User: A loop phenylalanine stands out at this site on the target, a PEP-CTERM sorting domain-containing protein from Calotrichaceae.

The target sequence is MIITNSEMEQTQLVRPSLQNSLANHPLLSESEEIKSYFQADDLIDWQVVGKALTSLPTTFLMTSYRGVEIQVSVASGSLLRLDQTPEIPAGFELGDALLFTGFGNPGPLGIVFEKPIFGAITKIQADTVKYPEYLVSVEAFDNLDRSLGKVNLAARSQREGGGIIPLSLFDGKGRIKKLVLNAKEQGIHMPFAISSVSLRTNLN

The starting minibinder, of 72 residues, is SKMNKEELKRMFRLAFSNTKKAIDEDPNGEYFSEEKKEAFKFFGKWKESPDFENATEEELEFALELALKIME

Co-folded model of the target and the binder:
Amino acid sequence: MIITNSEMEQTQLVRPSLQNSLANHPLLSESEEIKSYFQADDLIDWQVVGKALTSLPTTFLMTSYRGVEIQVSVASGSLLRLDQTPEIPAGFELGDALLFTGFGNPGPLGIVFEKPIFGAITKIQADTVKYPEYLVSVEAFDNLDRSLGKVNLAARSQREGGGIIPLSLFDGKGRIKKLVLNAKEQGIHMPFAISSVSLRTNLN
Amino acid sequence: SKMNKEELKRMFRLAFSNTKKAIDEDPNGEYFSEEKKEAFKFFGKWKESPDFENATEEELEFALELALKIME
């Protein structure tokens, strides 16, 4: 009986040292531990899409600092490029370039990469929440639109002392083709902003 | 979907704050004409007035459109 190379290639080939290290992390949302393992090698900076208050179309293209092409989208309407200012009641750093889904357009927000990546970290905060808590999420999909996993986190409203929420997801096989971000209050999609997106694009 | 009055007021205040930052960062007046600066000053006063609190949805939509044009 002859076993073909295609059967061997279909076996999960995992680099145990890297995947074991990442599999021992309880959560991908903790920024200090994520920075240690994640080791970002690229950045999506919303400054590059335009100046503050630029209206962005439903779907647009941009590049990361190291030249990864991405497509950014919402289901309908437009997106807004903002700067964090003292007058905006959000916990981003002053002067941060933000991408805002806008009122009347609560997402979900999609980011599709030209080539699959290993991981992404951003910061998220919803606007105009009525209740003390809301949910934020990021879900990753492969190139066949299959879910690779989802992070759901409870967030406190700004009025209850809440701030930005770090969202992160890492796939040791580097299959992330798409991210979908959401903010929900009582099951209803809410407008939100995200900061720059730190990427891990290779495992050198 | 269409913004309600509360959302329009919040969007206007967001637009105003970002415009203020951009004008403050232009101390030599290279990017904002006197006409745009006068519009900005008007909106600064108007957003704190009863006219803003009582504005109709159409008035808020128009004001927001004009405020965004300051940055163009």
């Amino acid at each position: 009986m002859i076993i073909t190379n295609s059967e061997m290639e279909q076996t999960q080939l995992v680099r145990p040292s890297l995947q074991n290290s990442l599999a021992n992390h309880p959560l991908l949302s903790e920024s200090e531990e994520i920075k240690s393992y994640f080791q970002a090698d690229d950045l999506i900076d919303w400054q590059v899409v335009g100046k503050a208050l630029t209206s962005l179309p439903t779907t647009f293209l941009m590049t990361s600092y190291r030249g990864v092409e991405i497509q950014v989208s919402v289901a309908s309407g437009s997106l807004l490029r903002l700067d964090q200012t003292p007058e905006i009641p959000a916990g981003f750093e002053l002067g941060d370039a933000l991408l805002f889904t806008g009122f009347g357009n609560p997402g979900p927000l999609g980011i599709v990469f030209e080539k699959p990546i290993f991981g992404a970290i951003t910061k998220i905060q919803a606007d105009t929440v009525k209740y003390p808590e809301y949910l934020v999420s990021v879900e990753a999909f492969d190139n066949l639109d299959r879910s690779l996993g989802k992070v759901n986190l409870a967030a406190r409203s700004q009025r209850e002392g809440g701030g930005i929420i770090p969202l992160s997801l890492f796939d040791g096989k580097g299959r992330i083709k798409k991210l979908v971000l959401n903010a929900k209050e009582q099951g209803i999609h809410m407008p939100f902003a995200i900061s720059s997106v730190s990427l891990r694009t290779n495992l050198n | 979907s269409k913004m309600n009055k509360e959302e329009l007021k919040r969007m206007f205040r967001l637009a105003f704050s970002n415009t203020k930052k951009a004008i403050d960062e232009d101390p030599n007046g290279e990017y904002f004409s006197e006409e745009k600066k006068e519009a900005f000053k008007f909106f600064g006063k108007w957003k704190e007035s009863p006219d803003f609190e009582n504005a109709t949805e159409e008035e808020l939509e128009f004001a927001l459109e004009l405020a965004l044009k300051i940055m163009e």

How do they meet?

Expert: All structures and binding outcomes here come from computation rather than measurement. The binder's first helix runs from target Phe103 past Phe100 and Ile88 to Asp83 and Thr85, while its fourth helix rests against target Ala52 and Leu53. Each variant makes replacements in the parent sequence, meaning the best binder so far.

User: What does Lys21Arg + Trp46Tyr do?

Expert: This variant ranks far lower. Binder Lys21, in the first helix, lies against target Asp83 and Thr85 and forms a salt bridge with the aspartate, but the variant has no reliably predicted placement. Arginine keeps the charge, and Trp46 in the second helix has no lasting target contact, so the smaller tyrosine may be disturbing the binder's own fold.

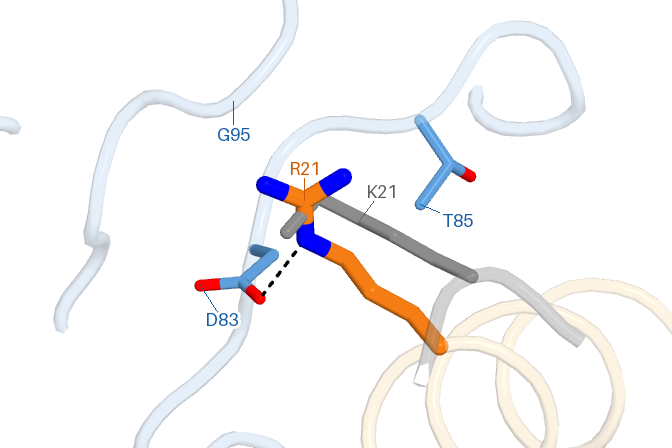
Lys21Arg is shown with the old side chain gray, the new one orange, and target Asp83, Thr85 and Gly95 blue. Dashes in these pictures mark polar contacts in a single prediction; a bond that most other predictions lack is treated as absent in the text.

User: How about Glu7Arg + Met11Gln?

Expert: Predicted affinity is much lower. Both original first-helix residues touch target Phe103, and Met11 also reaches target Leu80. No dependable complex emerges afterward. Polar glutamine may suit that oily patch poorly, though the charge reversal could also matter.

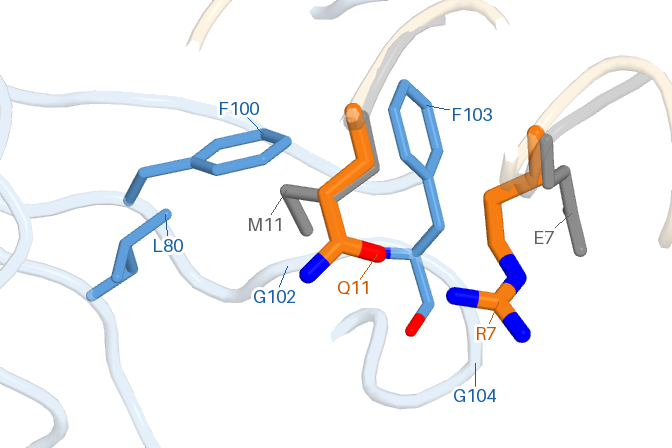
Glu7Arg + Met11Gln is overlaid on the parent pose near target Leu80, Phe100 and Phe103.

User: And Met71Ile + Glu72Gly?

Expert: It is far inferior by the score. Near the binder's end, Met71 rests on target Ala52 and Leu53 and hydrogen-bonds through its backbone to target Lys51, which Glu72 only grazes. The variant's position is uncertain. Branched isoleucine and flexible glycine might fray the fourth helix.

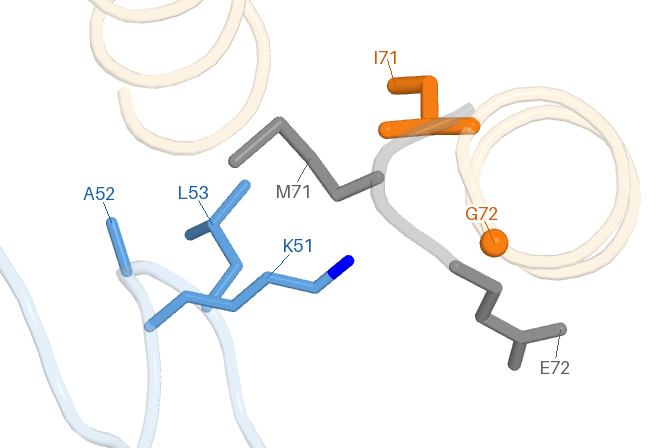
Met71Ile + Glu72Gly is laid onto the parent pose beside target Lys51, Ala52 and Leu53.

User: What happens with Glu7Pro + Arg10Lys?

Expert: The pair ranks much lower. Binder Arg10 lies against target Phe103 and Thr128 and pairs with target Asp127, while the new contacts cannot be assigned reliably. Lysine lacks arginine's broad, flat tip, and proline may distort the first helix beside Phe103.

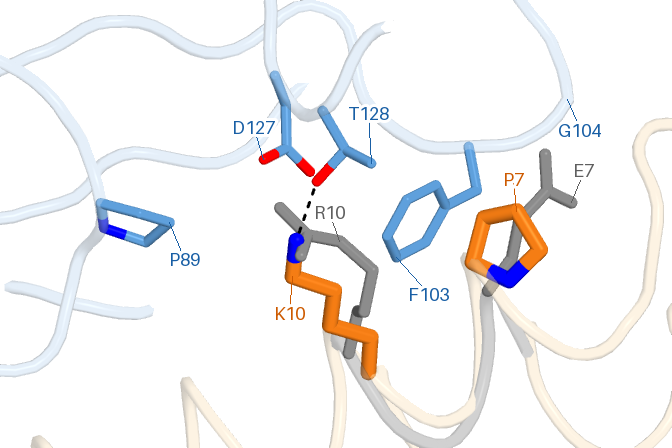
Glu7Pro + Arg10Lys appears with target Phe103, Asp127 and Thr128.

User: How does Glu7Tyr + Leu68Pro fare?

Expert: Its predicted affinity is far lower. Binder Glu7 touches target Phe103 and binder Leu68 covers target Leu53, but the variant finds no convincing fit. Proline plausibly disrupts the fourth helix, although tyrosine's effect cannot be separated.

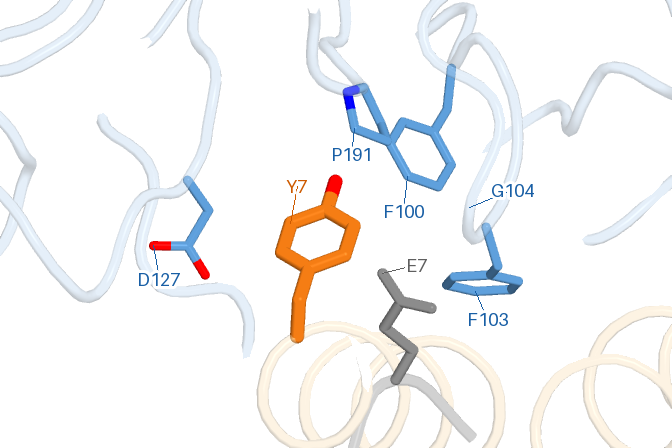
Glu7Tyr is drawn near target Phe100, Phe103 and Asp127.

User: What of Glu7Ile + Asn18Asp?

Expert: By the score, it is greatly inferior. Binder Asn18 nestles among target Ala52, Leu53 and Asp83, hydrogen-bonding to the Asp83 backbone. The variant's arrangement is unresolved. Aspartate cannot donate a side-chain hydrogen bond and may be repelled by Asp83, while isoleucine also alters a neighbor of target Phe103.

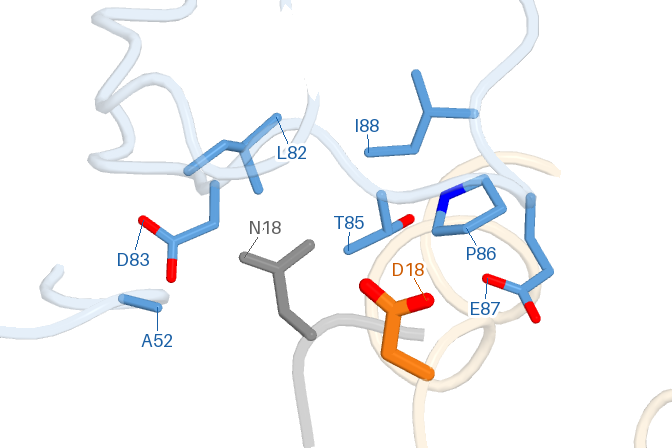
Asn18Asp is superimposed on the parent pose near target Ala52, Leu82 and Asp83.

User: And Glu7Asp + Ser17Lys?

Expert: This one ranks far lower. Binder Ser17 hydrogen-bonds to target Thr85 and touches target Glu87; afterward, no trustworthy pose is predicted. Lysine may be too long despite the nearby acid, or the shorter aspartate may serve target Phe103 less well.

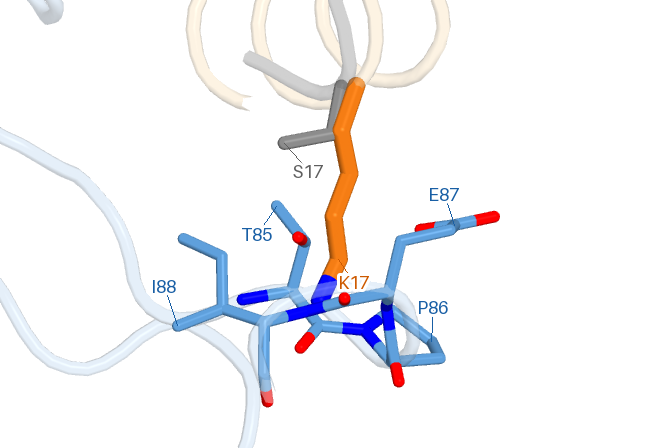
Ser17Lys is overlaid on the parent pose beside target Thr85 and Glu87.

User: What comes of Arg10Tyr + Ala15Gly?

Expert: Predicted affinity is sharply lower. Tyrosine cannot reproduce the salt bridge to target Asp127, and glycine removes the methyl group resting on target Leu53 while probably loosening the helix. Either could explain why the variant lacks a clear binding position.

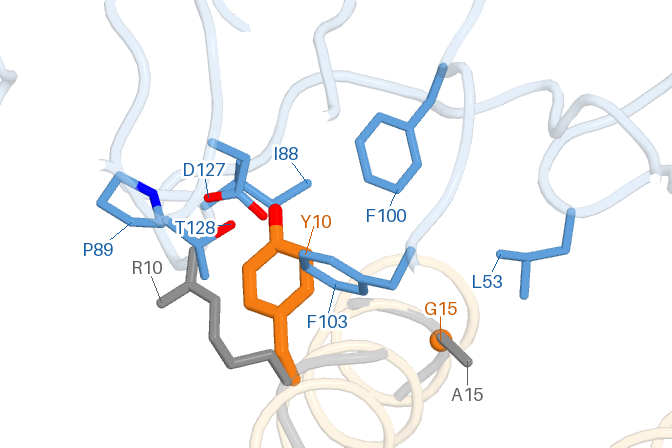
Arg10Tyr + Ala15Gly is laid onto the parent pose with target Leu53, Phe103 and Asp127.

User: How about Lys21Tyr + Met71Tyr?

Expert: It ranks about the same, so the parent sequence stays. Binder Tyr21 gives up the salt bridge to target Asp83, keeps target Thr85 and reaches target Leu94 and Gly95. Binder Tyr71 preserves methionine's contacts. The new packing may offset the lost charge pair.

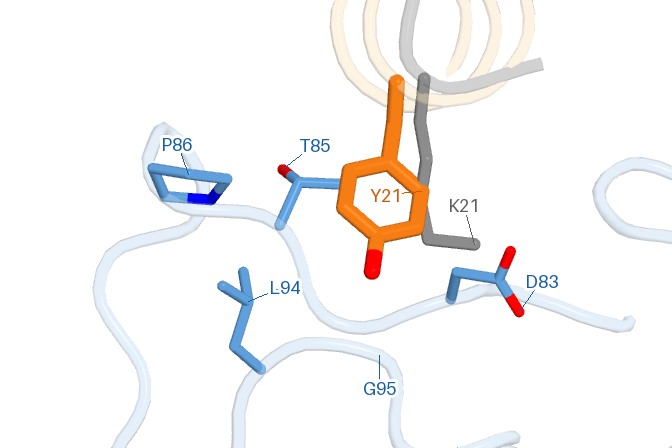
Lys21Tyr appears among target Asp83, Thr85, Leu94 and Gly95.

User: What does Ala15Tyr + Thr19Asn do?

Expert: The variant is far inferior by the score. Binder Ala15 sits against target Leu53, which binder Thr19 only brushes. No credible complex is predicted for the replacements, perhaps because an aromatic ring cannot fit in alanine's space.

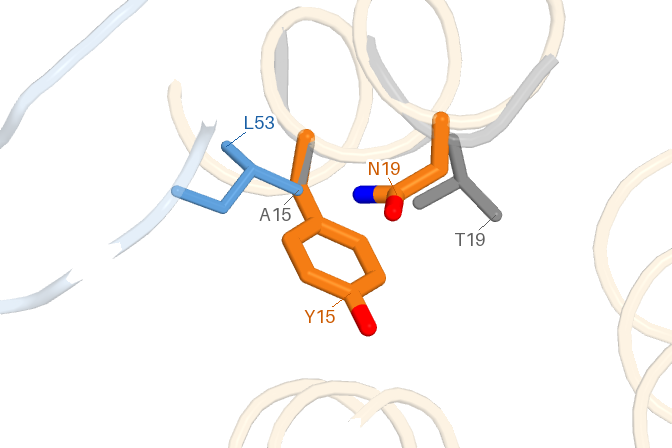
Ala15Tyr + Thr19Asn is superimposed on the parent pose beside target Leu53.

User: And Asn18Ala + Thr19Ser?

Expert: It ranks much lower. Alanine removes the amide that bonds to the target's Asp83 backbone, and serine trims a marginal contact with target Leu53. The binder's placement becomes doubtful, with the missing amide the likelier cause.

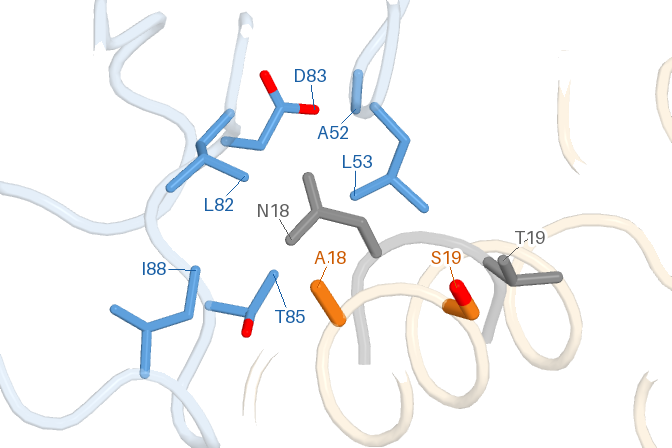
Asn18Ala + Thr19Ser is drawn with target Ala52, Leu53 and Asp83.

User: How does Lys21Arg + Lys41Glu fare?

Expert: Predicted affinity is higher, and this variant becomes the parent sequence. Binder Arg21 keeps lysine's packing against target Asp83 and Thr85, along with the salt bridge. Position 41, in the second helix, has no persistent target contact before or after, so the contacts do not explain the gain, and neither replacement can take sole credit. Arginine's acceptance here does suggest that Trp46Tyr is the problem in the earlier pairing.

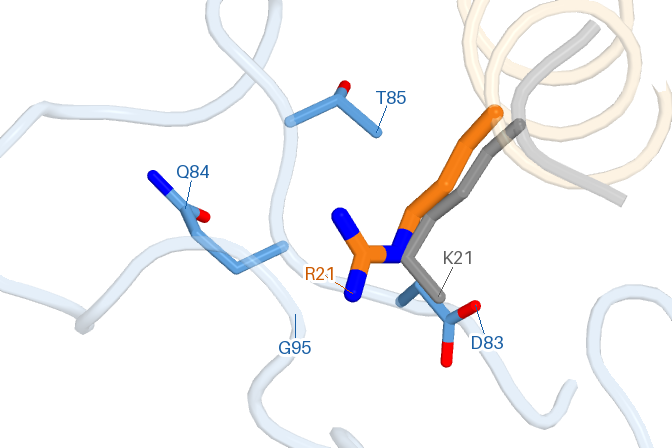
Lys21Arg is shown beside target Asp83, Gln84 and Thr85.

User: What happens with Glu7Gln + Leu14Asn?

Expert: It ranks far lower than the new parent sequence. Binder Leu14 originally lies against target Ile88 and Phe100. The variant adopts a different pose: Gln7 meets target Tyr65 instead of Phe103, and Asn14 touches target Leu43 and hydrogen-bonds to target Ser198. Losing a hydrophobic anchor may drive the move.

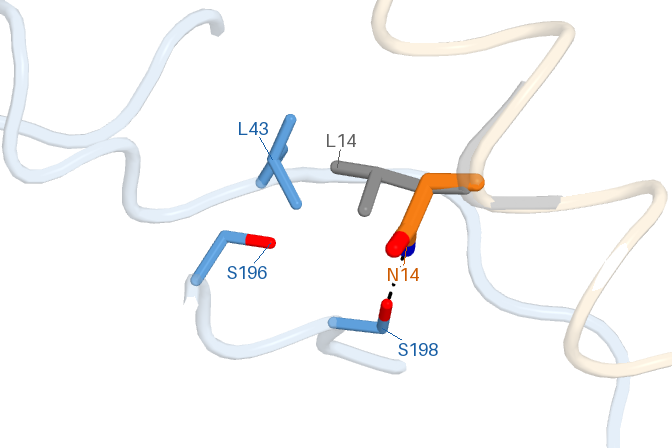
Leu14Asn appears near target Leu43, Ser196 and Ser198, with the old binder laid onto the new pose.

User: What of Ser17Asn + Arg21His?

Expert: That pair is greatly inferior by the score. The hydrogen bond to target Thr85 and the salt bridge to target Asp83 both disappear. Asn17 merely skims target Thr85 and Glu87, and His21 hardly reaches target Asp83, Thr85 and Gly95. Unlike tyrosine, histidine seems to offer little packing in exchange, though asparagine may share the blame.

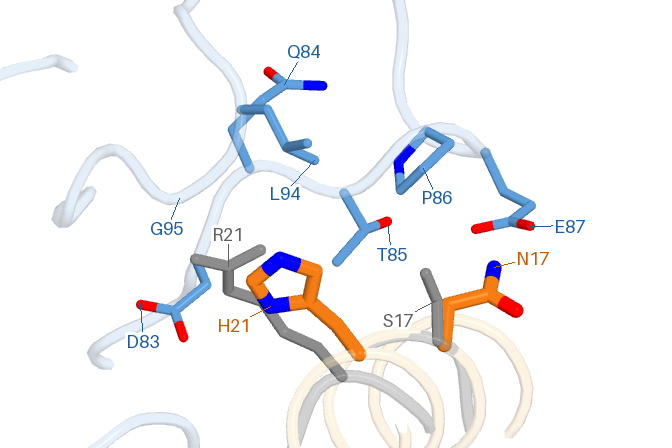
Ser17Asn + Arg21His is drawn with target Asp83, Thr85, Glu87 and Gly95.

User: And Asn28Asp + Leu66Glu?

Expert: This variant is superior by the score and becomes the parent sequence. Neither binder position, 28 in a loop or 66 in the fourth helix, holds a target contact before or after. Elsewhere, binder Met11 loses touch with target Leu80. The contacts leave the gain unexplained; an effect of added negative charge on the binder itself is one possibility.

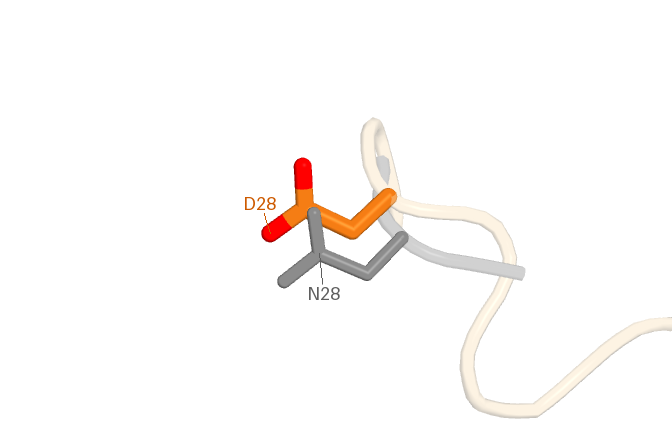
Asn28Asp is shown with no target residue close enough to draw.

User: Which design is best overall?

Expert: The one carrying Lys21Arg + Asn28Asp + Lys41Glu + Leu66Glu ranks far higher than the start and has a confidently predicted interface.

Its sequence is SKMNKEELKRMFRLAFSNTKRAIDEDPDGEYFSEEKKEAFEFFGKWKESPDFENATEEELEFALEEALKIME

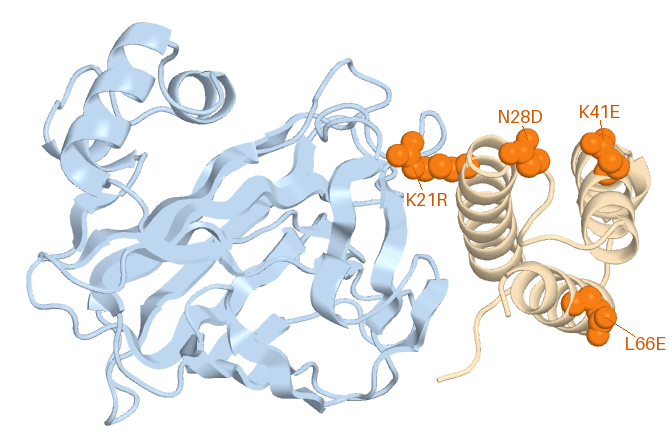
The final complex has the target in pale blue, the binder in pale orange, and side chains that differ from the start as orange spheres.

User: What does this target want from a binder?

Expert: The predictions favor a first helix combining hydrophobic packing with well-placed polar groups. Binder Met11 covers target Phe103, helped by Met3 and Glu7, while Leu14 meets target Ile88 and Phe100. Small Ala15 fits against target Leu53, joined by Leu68 and a methionine or tyrosine at 71. Among the binder's polar residues, Arg10 pairs with target Asp127, Ser17 bonds to target Thr85, and Asn18 bonds to the target's Asp83 backbone. Position 21 suits a long positive side chain facing Asp83, with tyrosine apparently tolerated.

The predictions disfavor variants with proline in the contacting helices, polar residues at 11 or 14, glycine or bulk at 15, larger side chains at 17, or loss of Arg10, Asn18 or Trp46. Because the replacements come in pairs, these individual preferences remain inferences. Both favored steps keep the main interface and add acidic residues away from it.